# Reading an antibody interface on dodecin, one change at a time

The target is dodecin, from the Terrabacteria group, a small flavin-binding protein. The binder is an antibody Fv, a heavy chain (HC) paired with a light chain (LC).

Dodecin sequence: MHVKVIELVGSSSSNWKDAVQAAVTEASKEIPNISGVEVLNLTANVKNGKITEFKANVKIAYTDHPADI

Starting design, both chains: VH: EVQLVESGAEVKKPGASVKVSCKASGYIFRLSAMHWVRQAPGQRLEWMGWINNRSGSTKYSQKFQDRVTITRDTSASTAYMELSSLRSEDTAIYYCAREQLIYSVSGSPYFAGRLDYWGQGTLVTVSS VL: QSALTQPASVSGSPGQSITISCTGTSSDIGGYNSVSWFQQHPGKAPKLMLYDVSNRASGVSSRFSGSKSGNTASLTISGLQAEDEADYYCSSLTDDGKLVFGGGTKLTVL

Predicted complex (target, then binder):
Amino acid sequence: MHVKVIELVGSSSSNWKDAVQAAVTEASKEIPNISGVEVLNLTANVKNGKITEFKANVKIAYTDHPADI
Amino acid sequence: EVQLVESGAEVKKPGASVKVSCKASGYIFRLSAMHWVRQAPGQRLEWMGWINNRSGSTKYSQKFQDRVTITRDTSASTAYMELSSLRSEDTAIYYCAREQLIYSVSGSPYFAGRLDYWGQGTLVTVSS
Amino acid sequence: QSALTQPASVSGSPGQSITISCTGTSSDIGGYNSVSWFQQHPGKAPKLMLYDVSNRASGVSSRFSGSKSGNTASLTISGLQAEDEADYYCSSLTDDGKLVFGGGTKLTVL
């Protein structure tokens, strides 16, 4: 069993947890055996003193021996 | 290890078309976008457009939108850029460059200009 | 449509710090934190140095730093070295979902 990683970016208008979830959700469409996520950084766009977009740059861990689907 | 390998140099006559390929390896192609950027000799970088490798959705620079077509073959992990009605001023090096898409809970994925890996460039020469 | 504005050239001596500016509008640099910087040596493909204004790409020296104020982004190179001599390009996302590059800056190390 080998653990591999890929880097993705997620975003949300609401919070950083949802930004992370967006990246994991999208990766799961291509990768069946996701085992974890590491948050590399969190950023946000700001306009007129308000946060308008939360962004999370993440590493997603998975195995290359997928279970039966 | 991420690699982008472009097709070889091309010599074309005015009015012809060229199709440059960019084969990707070392990452999950369908989770990314491919940008195309050209550089005429001694000139600045020019963004031509991009493709979402999963959906096939594209966006083009206004300058090129009438002549450029960007496509991909996900089974071959390869992106293509075709430029038609070539002119001498289209003589340039054409680069592919990868970006991992930004995925949103409620919206379409988008890009932010993090072009982290580039092909070696394809010289296209247009001469009569 | 319009390229971002960069100075045509900048020079410095080894060990000094230099700054390269990149000026756009509220429709690109002013409106987004999606500024990238690329280094290009002669005959080579561009290399990503910075993204999202101030984040260093993998393997890029801490001598490279980035910032933004209003419609102007800046790349600062401290401890200038001979191998820093290259062309430097900025880029930004635009309101219409496209990308625009600056005109490029030739850095000479004297």

Residues are numbered sequentially along each chain, not by an antibody scheme. Every structure here is computed, and each verdict of better or worse rests on predicted interface scores, not on affinities measured in a lab.

How does the starting design sit on dodecin? The modelling gives no pose reliable enough to say, so its contacts are unknown. Each variant below is built on the current lead, and its changes are kept only if it is predicted to do better.

## 1. HC Leu101Lys + Ser104Gln + Val105Ile + Tyr110Phe

Our model estimated that HC Leu101Lys + Ser104Gln + Val105Ile + Tyr110Phe diminished binding. All four positions lie in CDR3 of the heavy chain, the long loop that often dominates an antibody interface. The changes bring in a positive charge at 101, a longer polar side chain at 104, a slightly larger aliphatic one at 105, and a ring without its hydroxyl at 110. Neither the old pose nor the new one is dependable, so contacts can't explain the drop or divide the blame. The starting design remains the current lead.

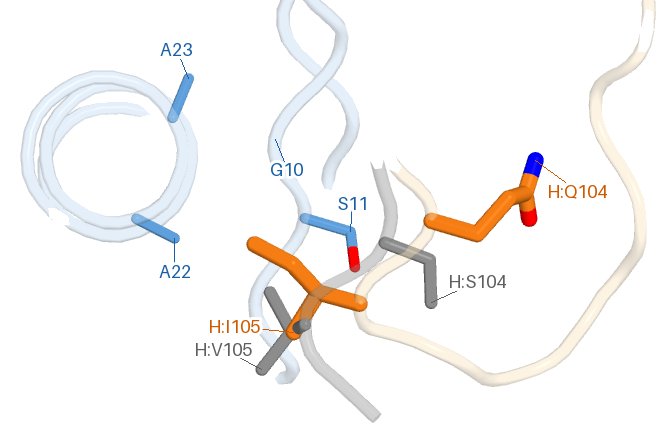
HC Val105Ile and Ser104Gln, with the starting design laid onto the variant's pose: old side chains gray, new ones orange, and dodecin's Gly10, Ser11, Ala22 and Ala23 blue. In every panel, a dashed line is a polar contact in that particular model; some don't hold up in repeat predictions, and the text doesn't count them.

## 2. HC Val105Asp + LC Asn55Ile

Through HC Val105Asp + LC Asn55Ile the binder is modified, and its predicted affinity for dodecin rises. The model now offers a pose that can be read. HC Asp105, in CDR3, hydrogen-bonds to dodecin's Ser12 and lies against it, while its backbone pairs with the backbone of Ser11. LC Ile55, in CDR2, rests on Thr43. A polar, charged side chain probably suits the serines better than valine did, although Asp105 also sits near dodecin's Asp18, another negative charge. The two changes came together, so neither can claim the gain. Both carry forward in the new lead.

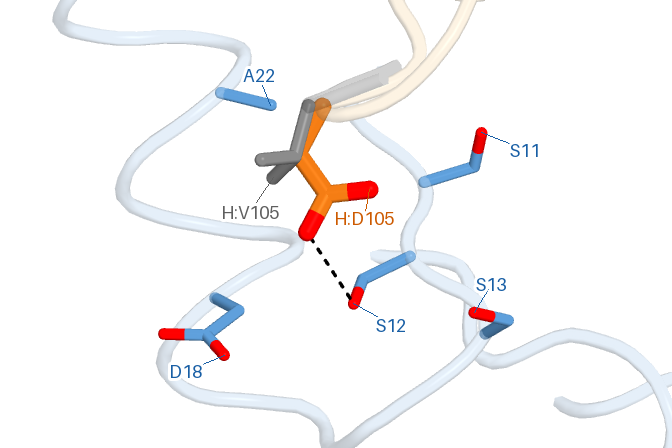
HC Val105Asp beside dodecin's Ser11, Ser12, Ser13, Asp18 and Ala22.

## 3. HC Leu31Gln + Ile102Leu + Tyr103Leu + Tyr110Arg

The HC Leu31Gln + Ile102Leu + Tyr103Leu + Tyr110Arg form of the binder is predicted to grip dodecin far less tightly. In the current lead, Leu31 of CDR1 nestles against dodecin's Leu8 and Glu30. In CDR3, Ile102 covers Val9, Tyr110 hydrogen-bonds to Glu53, and Tyr103 lies over Leu8 and Glu26 while its backbone pairs with Val9 and Ser11. The variant has no dependable pose, so the fate of each contact is unknown. Losing the aromatic ring at 103 may be part of the cost, but four changes moved at once. The lead stays as it was.

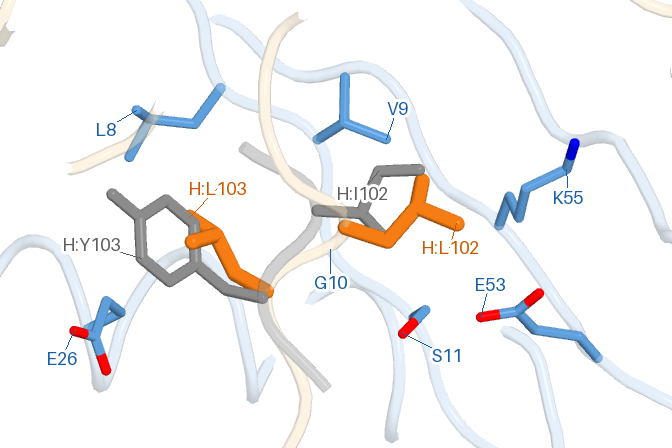
HC Tyr103Leu and Ile102Leu near dodecin's Leu8, Val9, Gly10, Ser11, Glu26, Glu53 and Lys55.

## 4. HC Gln100Arg + Asp105Arg

HC Gln100Arg + Asp105Arg appears to impair binding to dodecin, by the model's prediction. Both residues are in CDR3. Before the change, the Gln100 side chain hydrogen-bonds to the backbone of dodecin's Glu7, and Asp105 holds Ser12 and pairs with Ser11 through its backbone. Afterward, the pose is too uncertain to read. An arginine at 105 would swap a negative charge for a positive one near Asp18, which might look attractive on charge alone, yet the prediction goes the other way. A likely reason is that the much larger arginine cannot replace aspartate's fit against Ser12. The pair is set aside, with the share of each change unresolved.

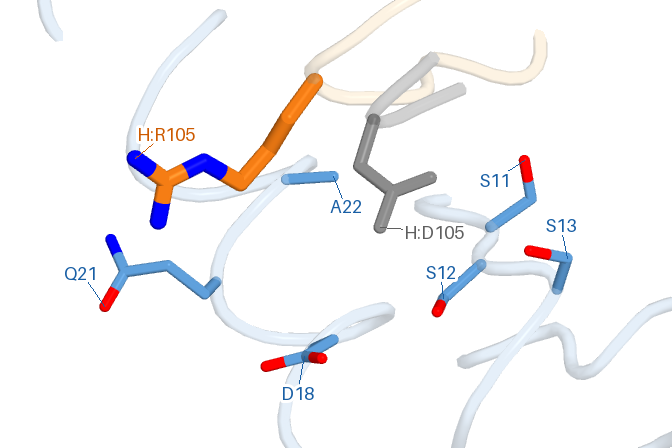
HC Asp105Arg among dodecin's Ser11, Ser12, Ser13, Asp18, Gln21 and Ala22.

## 5. HC Arg30Tyr + Ile102Thr + Tyr103Asp + LC Tyr51Asp

HC Arg30Tyr + Ile102Thr + Tyr103Asp + LC Tyr51Asp is expected to weaken binding, and by a large margin. The lead's Arg30, in CDR1, forms a salt bridge with dodecin's Glu30. Ile102 and Tyr103 hold their places over Val9, Leu8 and Glu26, and LC Tyr51, a framework residue beside CDR2, hydrogen-bonds to Asn57. None of these contacts can be followed into the variant, whose pose is unreliable. Aspartate at 103 would bring a negative charge toward the equally negative Glu26, a plausible penalty among several. The current lead is unchanged.

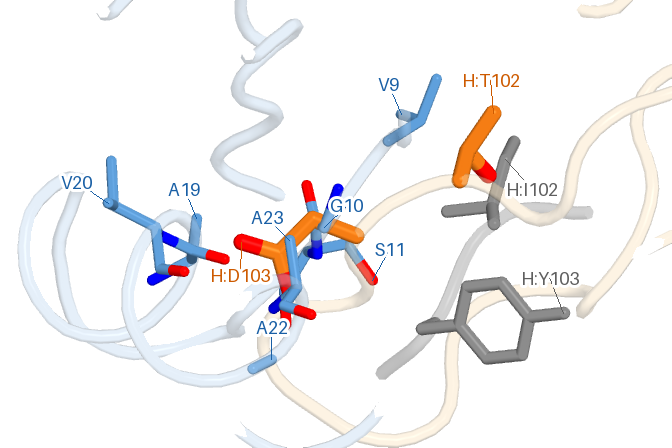
HC Tyr103Asp and Ile102Thr, with the variant laid onto the earlier design's pose, near dodecin's Val9, Gly10, Ser11, Ala19, Val20, Ala22 and Ala23.

## 6. HC Ile28Lys + LC Asn33Gly

For the variant HC Ile28Lys + LC Asn33Gly, the predicted target affinity, set against the current lead, is lower. Ile28 is in CDR1 of the heavy chain and rests on dodecin's Ile6 and Glu30. LC Asn33, in CDR1 of the light chain, makes only slight contact with Asn45 and Val46. The variant's own contacts can't be read with confidence. Placing a charged lysine where isoleucine met Ile6 probably costs greasy contact, though the loss of the asparagine side chain may also matter. Neither change is kept.

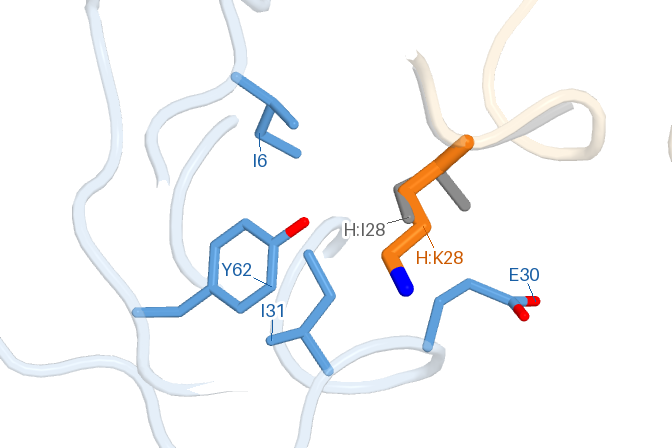
HC Ile28Lys near dodecin's Ile6, Glu30, Ile31 and Tyr62.

## 7. HC Tyr110Arg

Our model estimated that HC Tyr110Arg boosted binding. In the lead, Tyr110 of CDR3 hydrogen-bonds to dodecin's Glu53; Arg110 forms a salt bridge with the same residue. Opposite charges are the likely reason for the gain. This change also appeared in variant 3, which fared far worse, so the trouble there more likely came from its companions or from the combination. Arg110 joins the current lead.

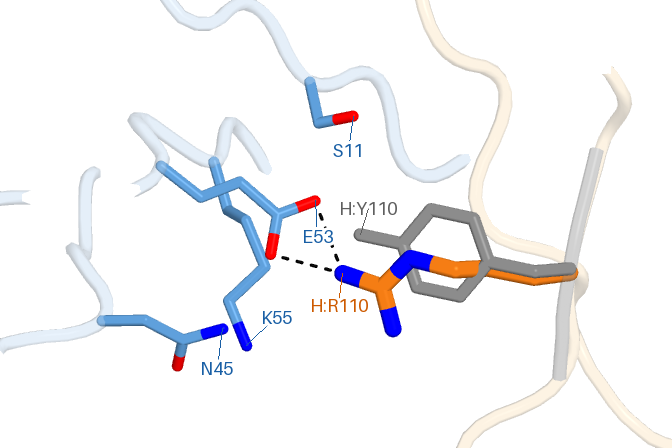
HC Tyr110Arg facing dodecin's Glu53, with Ser11, Asn45 and Lys55 nearby.

## 8. HC Ser104Leu

With HC Ser104Leu the binder is modified, and its predicted affinity for dodecin falls. Ser104, in CDR3, only grazes dodecin's Ser11 and Ala22, and Leu104 does the same. The contacts therefore don't explain the loss. Serine stays at 104 in the lead.

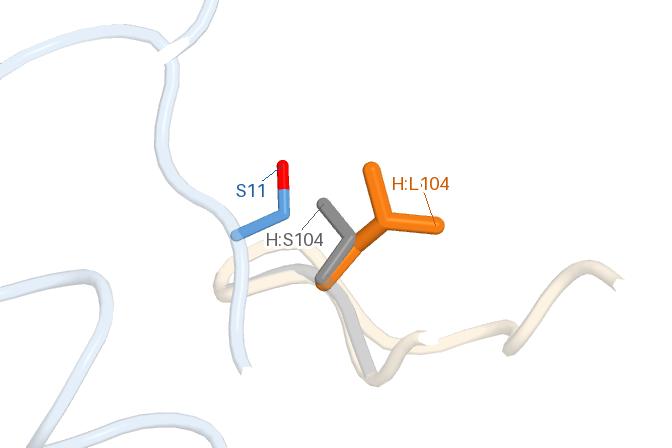
HC Ser104Leu beside dodecin's Ser11.

## 9. HC Ala112Asn

The HC Ala112Asn form of the binder is predicted to grip dodecin more tightly. Ala112, in CDR3, has no lasting contact with the target, whereas Asn112 reaches Lys55, if only lightly. A polar side chain is a reasonable neighbor for a lysine, which may account for the gain, but so light a touch is thin evidence. Asn112 is carried forward.

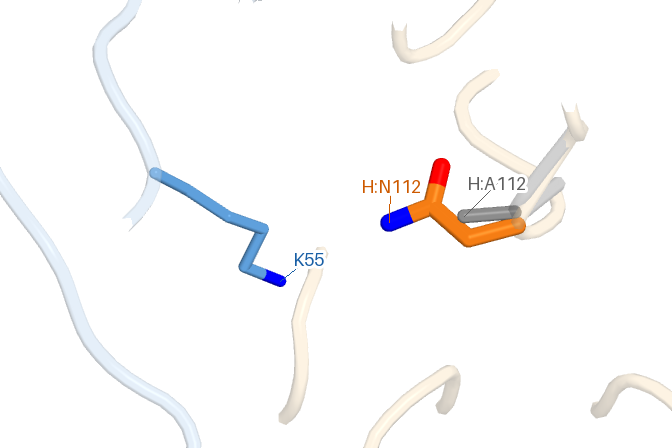
HC Ala112Asn near dodecin's Lys55.

## 10. HC Glu99Asp + Ile102Val + Gly107Ser + LC Asn33Thr

HC Glu99Asp + Ile102Val + Gly107Ser + LC Asn33Thr appears to improve binding to dodecin, again as a prediction. The clearest new contacts are at LC Thr33, which rests on dodecin's Thr43 and hydrogen-bonds to Asn45 through both its side chain and its backbone. HC Val102 still covers Val9, as isoleucine did, and positions 99 and 107 have no lasting contact before or after.

Other residues shift too. HC Asn112 now lies against Val9 and hydrogen-bonds to Lys55. Gln100 gives up its bond to the backbone of Glu7 and settles on Val9, while Ile28 moves off Glu30. Thr33 may contribute to the gain, but nothing here isolates it. All four changes enter the lead.

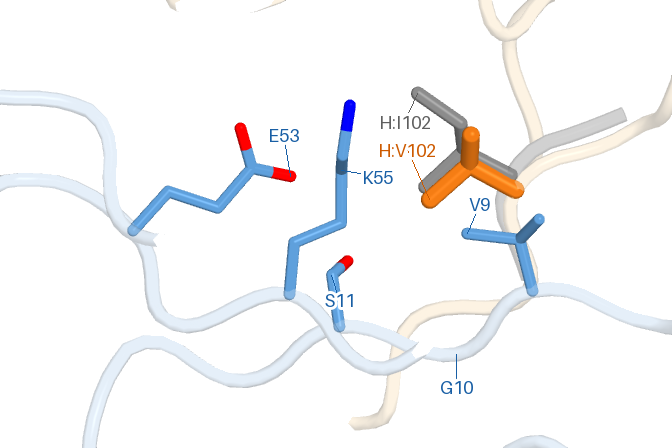
HC Ile102Val over dodecin's Val9, with Gly10, Ser11, Glu53 and Lys55 nearby.

## 11. HC Leu101Tyr + Val102Glu + Tyr103Asn + LC Asp52Ser

HC Leu101Tyr + Val102Glu + Tyr103Asn + LC Asp52Ser is expected to weaken binding greatly. In the lead, Leu101 skims dodecin's Val9 and Val102 sits squarely on it. Tyr103 leans on Glu26 and pairs through its backbone with Val9 and Ser11. LC Asp52, in CDR2, forms a salt bridge with Lys55 and hydrogen-bonds to Asn57. The variant yields no trustworthy pose. Setting a charged glutamate against greasy Val9 is a likely part of the problem, but the changes can't be separated. The lead holds.

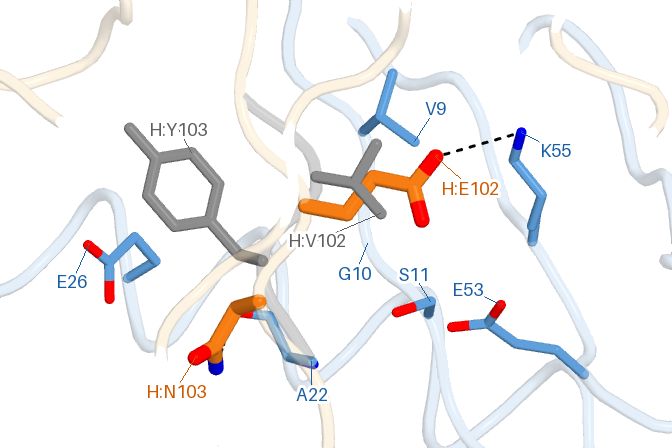
HC Tyr103Asn and Val102Glu near dodecin's Val9, Gly10, Ser11, Ala22, Glu26, Glu53 and Lys55.

## 12. LC Tyr32Thr

For the variant LC Tyr32Thr, the predicted target affinity, set against the current lead, is lower. Tyr32, in CDR1, lies across dodecin's Asn45 and Lys47 and hydrogen-bonds to Lys47. Thr32 has no lasting contact, probably because it is too small to cover the same ground. Nearby, LC Asp95 loses its salt bridge with Lys47, and across the interface HC Arg54 ends up near Lys29, another positive charge. Tyrosine remains in the lead.

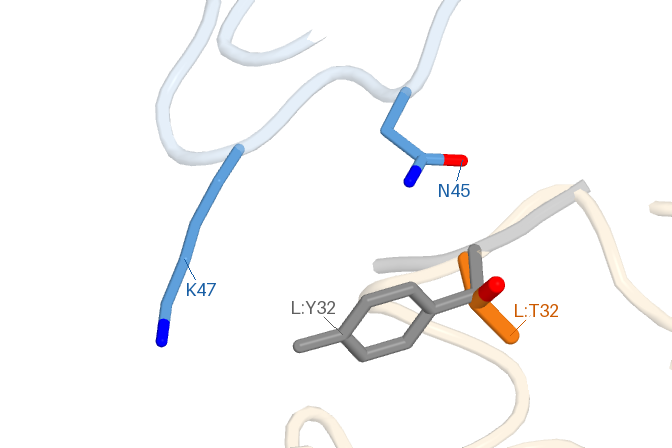
LC Tyr32Thr beside dodecin's Asn45 and Lys47.

## 13. HC Arg30Lys

Our model estimated that HC Arg30Lys did not change binding appreciably. Arg30 in CDR1 forms a salt bridge with dodecin's Glu30, and Lys30 forms one too. The preserved positive charge is the likely reason. With no predicted gain, arginine stays.

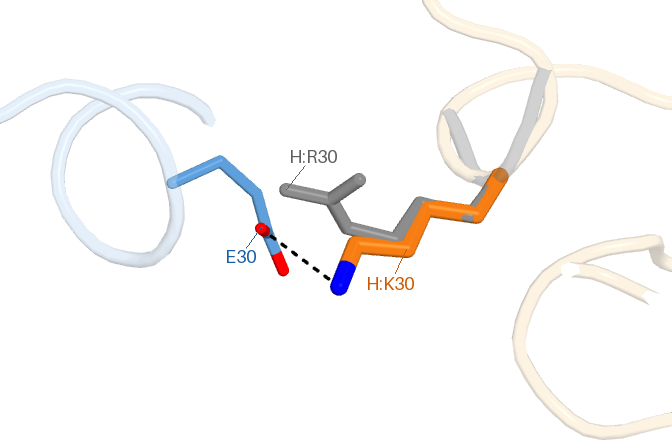
HC Arg30Lys facing dodecin's Glu30.

## 14. HC Val102Ile + LC Asp52Tyr

With HC Val102Ile + LC Asp52Tyr the binder is modified, and its predicted affinity for dodecin holds roughly steady. Ile102 keeps its place on Val9 and also meets Ser11, while HC Asn112 moves off Val9. LC Tyr52 gives up the salt bridge with Lys55, keeps a hydrogen bond to Asn57, and spreads over Asn41, Thr43 and Asn57. The tyrosine's broader contact may offset the lost charge pair. The lead keeps Val102 and Asp52.

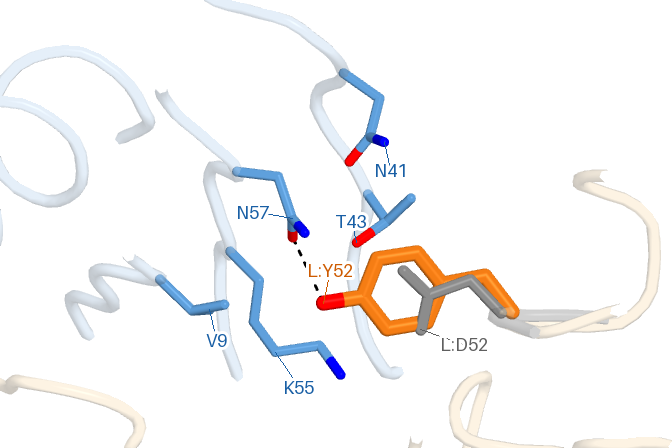
LC Asp52Tyr among dodecin's Val9, Asn41, Thr43, Lys55 and Asn57.

## 15. HC Arg54Tyr

The HC Arg54Tyr form of the binder is predicted to grip dodecin about as tightly. Arg54, in CDR2, forms salt bridges with dodecin's Glu26 and Glu30 and lies along Glu30. Tyr54 merely brushes Glu30. Such a loss might be expected to hurt, and the contacts don't show why it doesn't. Arg54 stays in the lead.

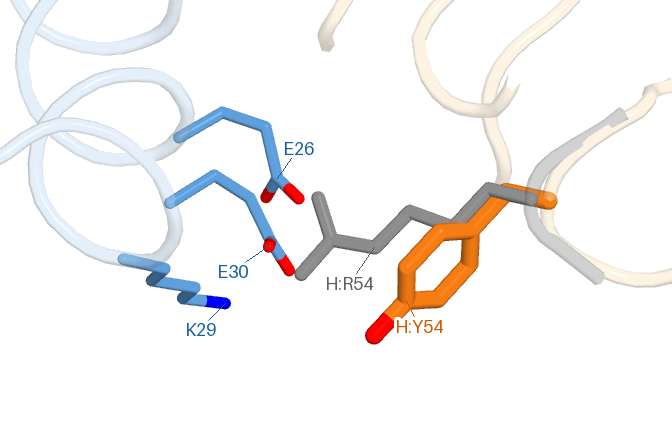
HC Arg54Tyr near dodecin's Glu26, Lys29 and Glu30.

## 16. HC Val102Ile + Asp105Val + LC Thr33Asp + LC Gly97Asn

HC Val102Ile + Asp105Val + LC Thr33Asp + LC Gly97Asn appears to impair binding to dodecin, the model predicts. HC Val105 rests on Ala22 but loses the lead's contacts with Ser11 and Ser12. LC Asp33 keeps the backbone hydrogen bond to Asn45 but not the side-chain one, nor the contact with Thr43. Position 97, in CDR3 of the light chain, has no lasting contact either way. Ile102 again reaches Ser11, while HC Asn112 leaves Val9 and LC Tyr32 leaves Lys47. The lost polar contacts at 105 and 33 are likely contributors, though their shares are unknown. The lead is not replaced.

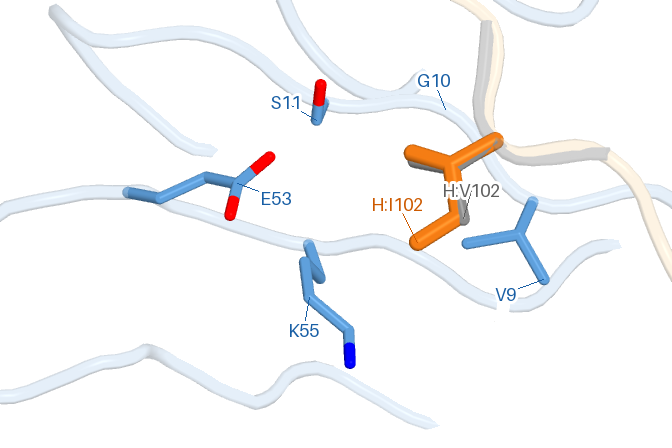
HC Val102Ile near dodecin's Val9, Gly10, Ser11, Glu53 and Lys55.

## The final design

The overall best is variant 10, which is predicted to bind far better than the starting design and has a confident modelled interface.

Final design, both chains: VH: EVQLVESGAEVKKPGASVKVSCKASGYIFRLSAMHWVRQAPGQRLEWMGWINNRSGSTKYSQKFQDRVTITRDTSASTAYMELSSLRSEDTAIYYCARDQLVYSDSSSPRFNGRLDYWGQGTLVTVSS VL: QSALTQPASVSGSPGQSITISCTGTSSDIGGYTSVSWFQQHPGKAPKLMLYDVSIRASGVSSRFSGSKSGNTASLTISGLQAEDEADYYCSSLTDDGKLVFGGGTKLTVL

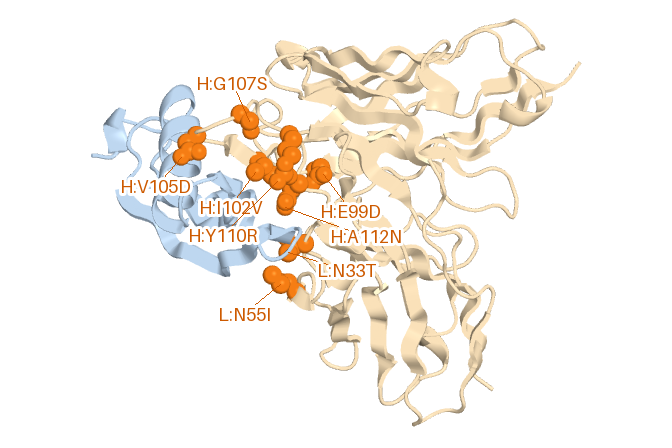
The whole final complex, with dodecin pale blue, the binder pale orange, and the side chains that differ from the start as orange spheres.

## What dodecin wants from a binder

The predictions favor a heavy-chain CDR3 that is greasy in its middle and polar or charged around it. Position 102 wants a compact aliphatic side chain over dodecin's Val9: valine and isoleucine both serve, while leucine, threonine and glutamate appeared only in losing groups. Tyr103 is best kept, since every group that replaced it fared far worse, though it was never tested alone. Asp105 suits Ser11 and Ser12, again on evidence from combined changes. Small Ser104 is favored over leucine.

Charge should be matched to the surface. Arg110 opposite Glu53 is the best-supported case, because it was tested alone. A positive side chain at HC 30 suits Glu30, with arginine and lysine about equal; Arg54 appears replaceable by tyrosine. Asn112 is favored near Lys55.

On the light chain, Tyr32 is worth protecting for its broad contact with Asn45 and Lys47. Thr33 looks helpful beside Thr43 and Asn45, and position 52 seems to accept aspartate or tyrosine, but both readings come from combined changes.

What to avoid, then, is charge set against Val9 or Ile6, negative charge near Glu26, and a small side chain in place of LC Tyr32.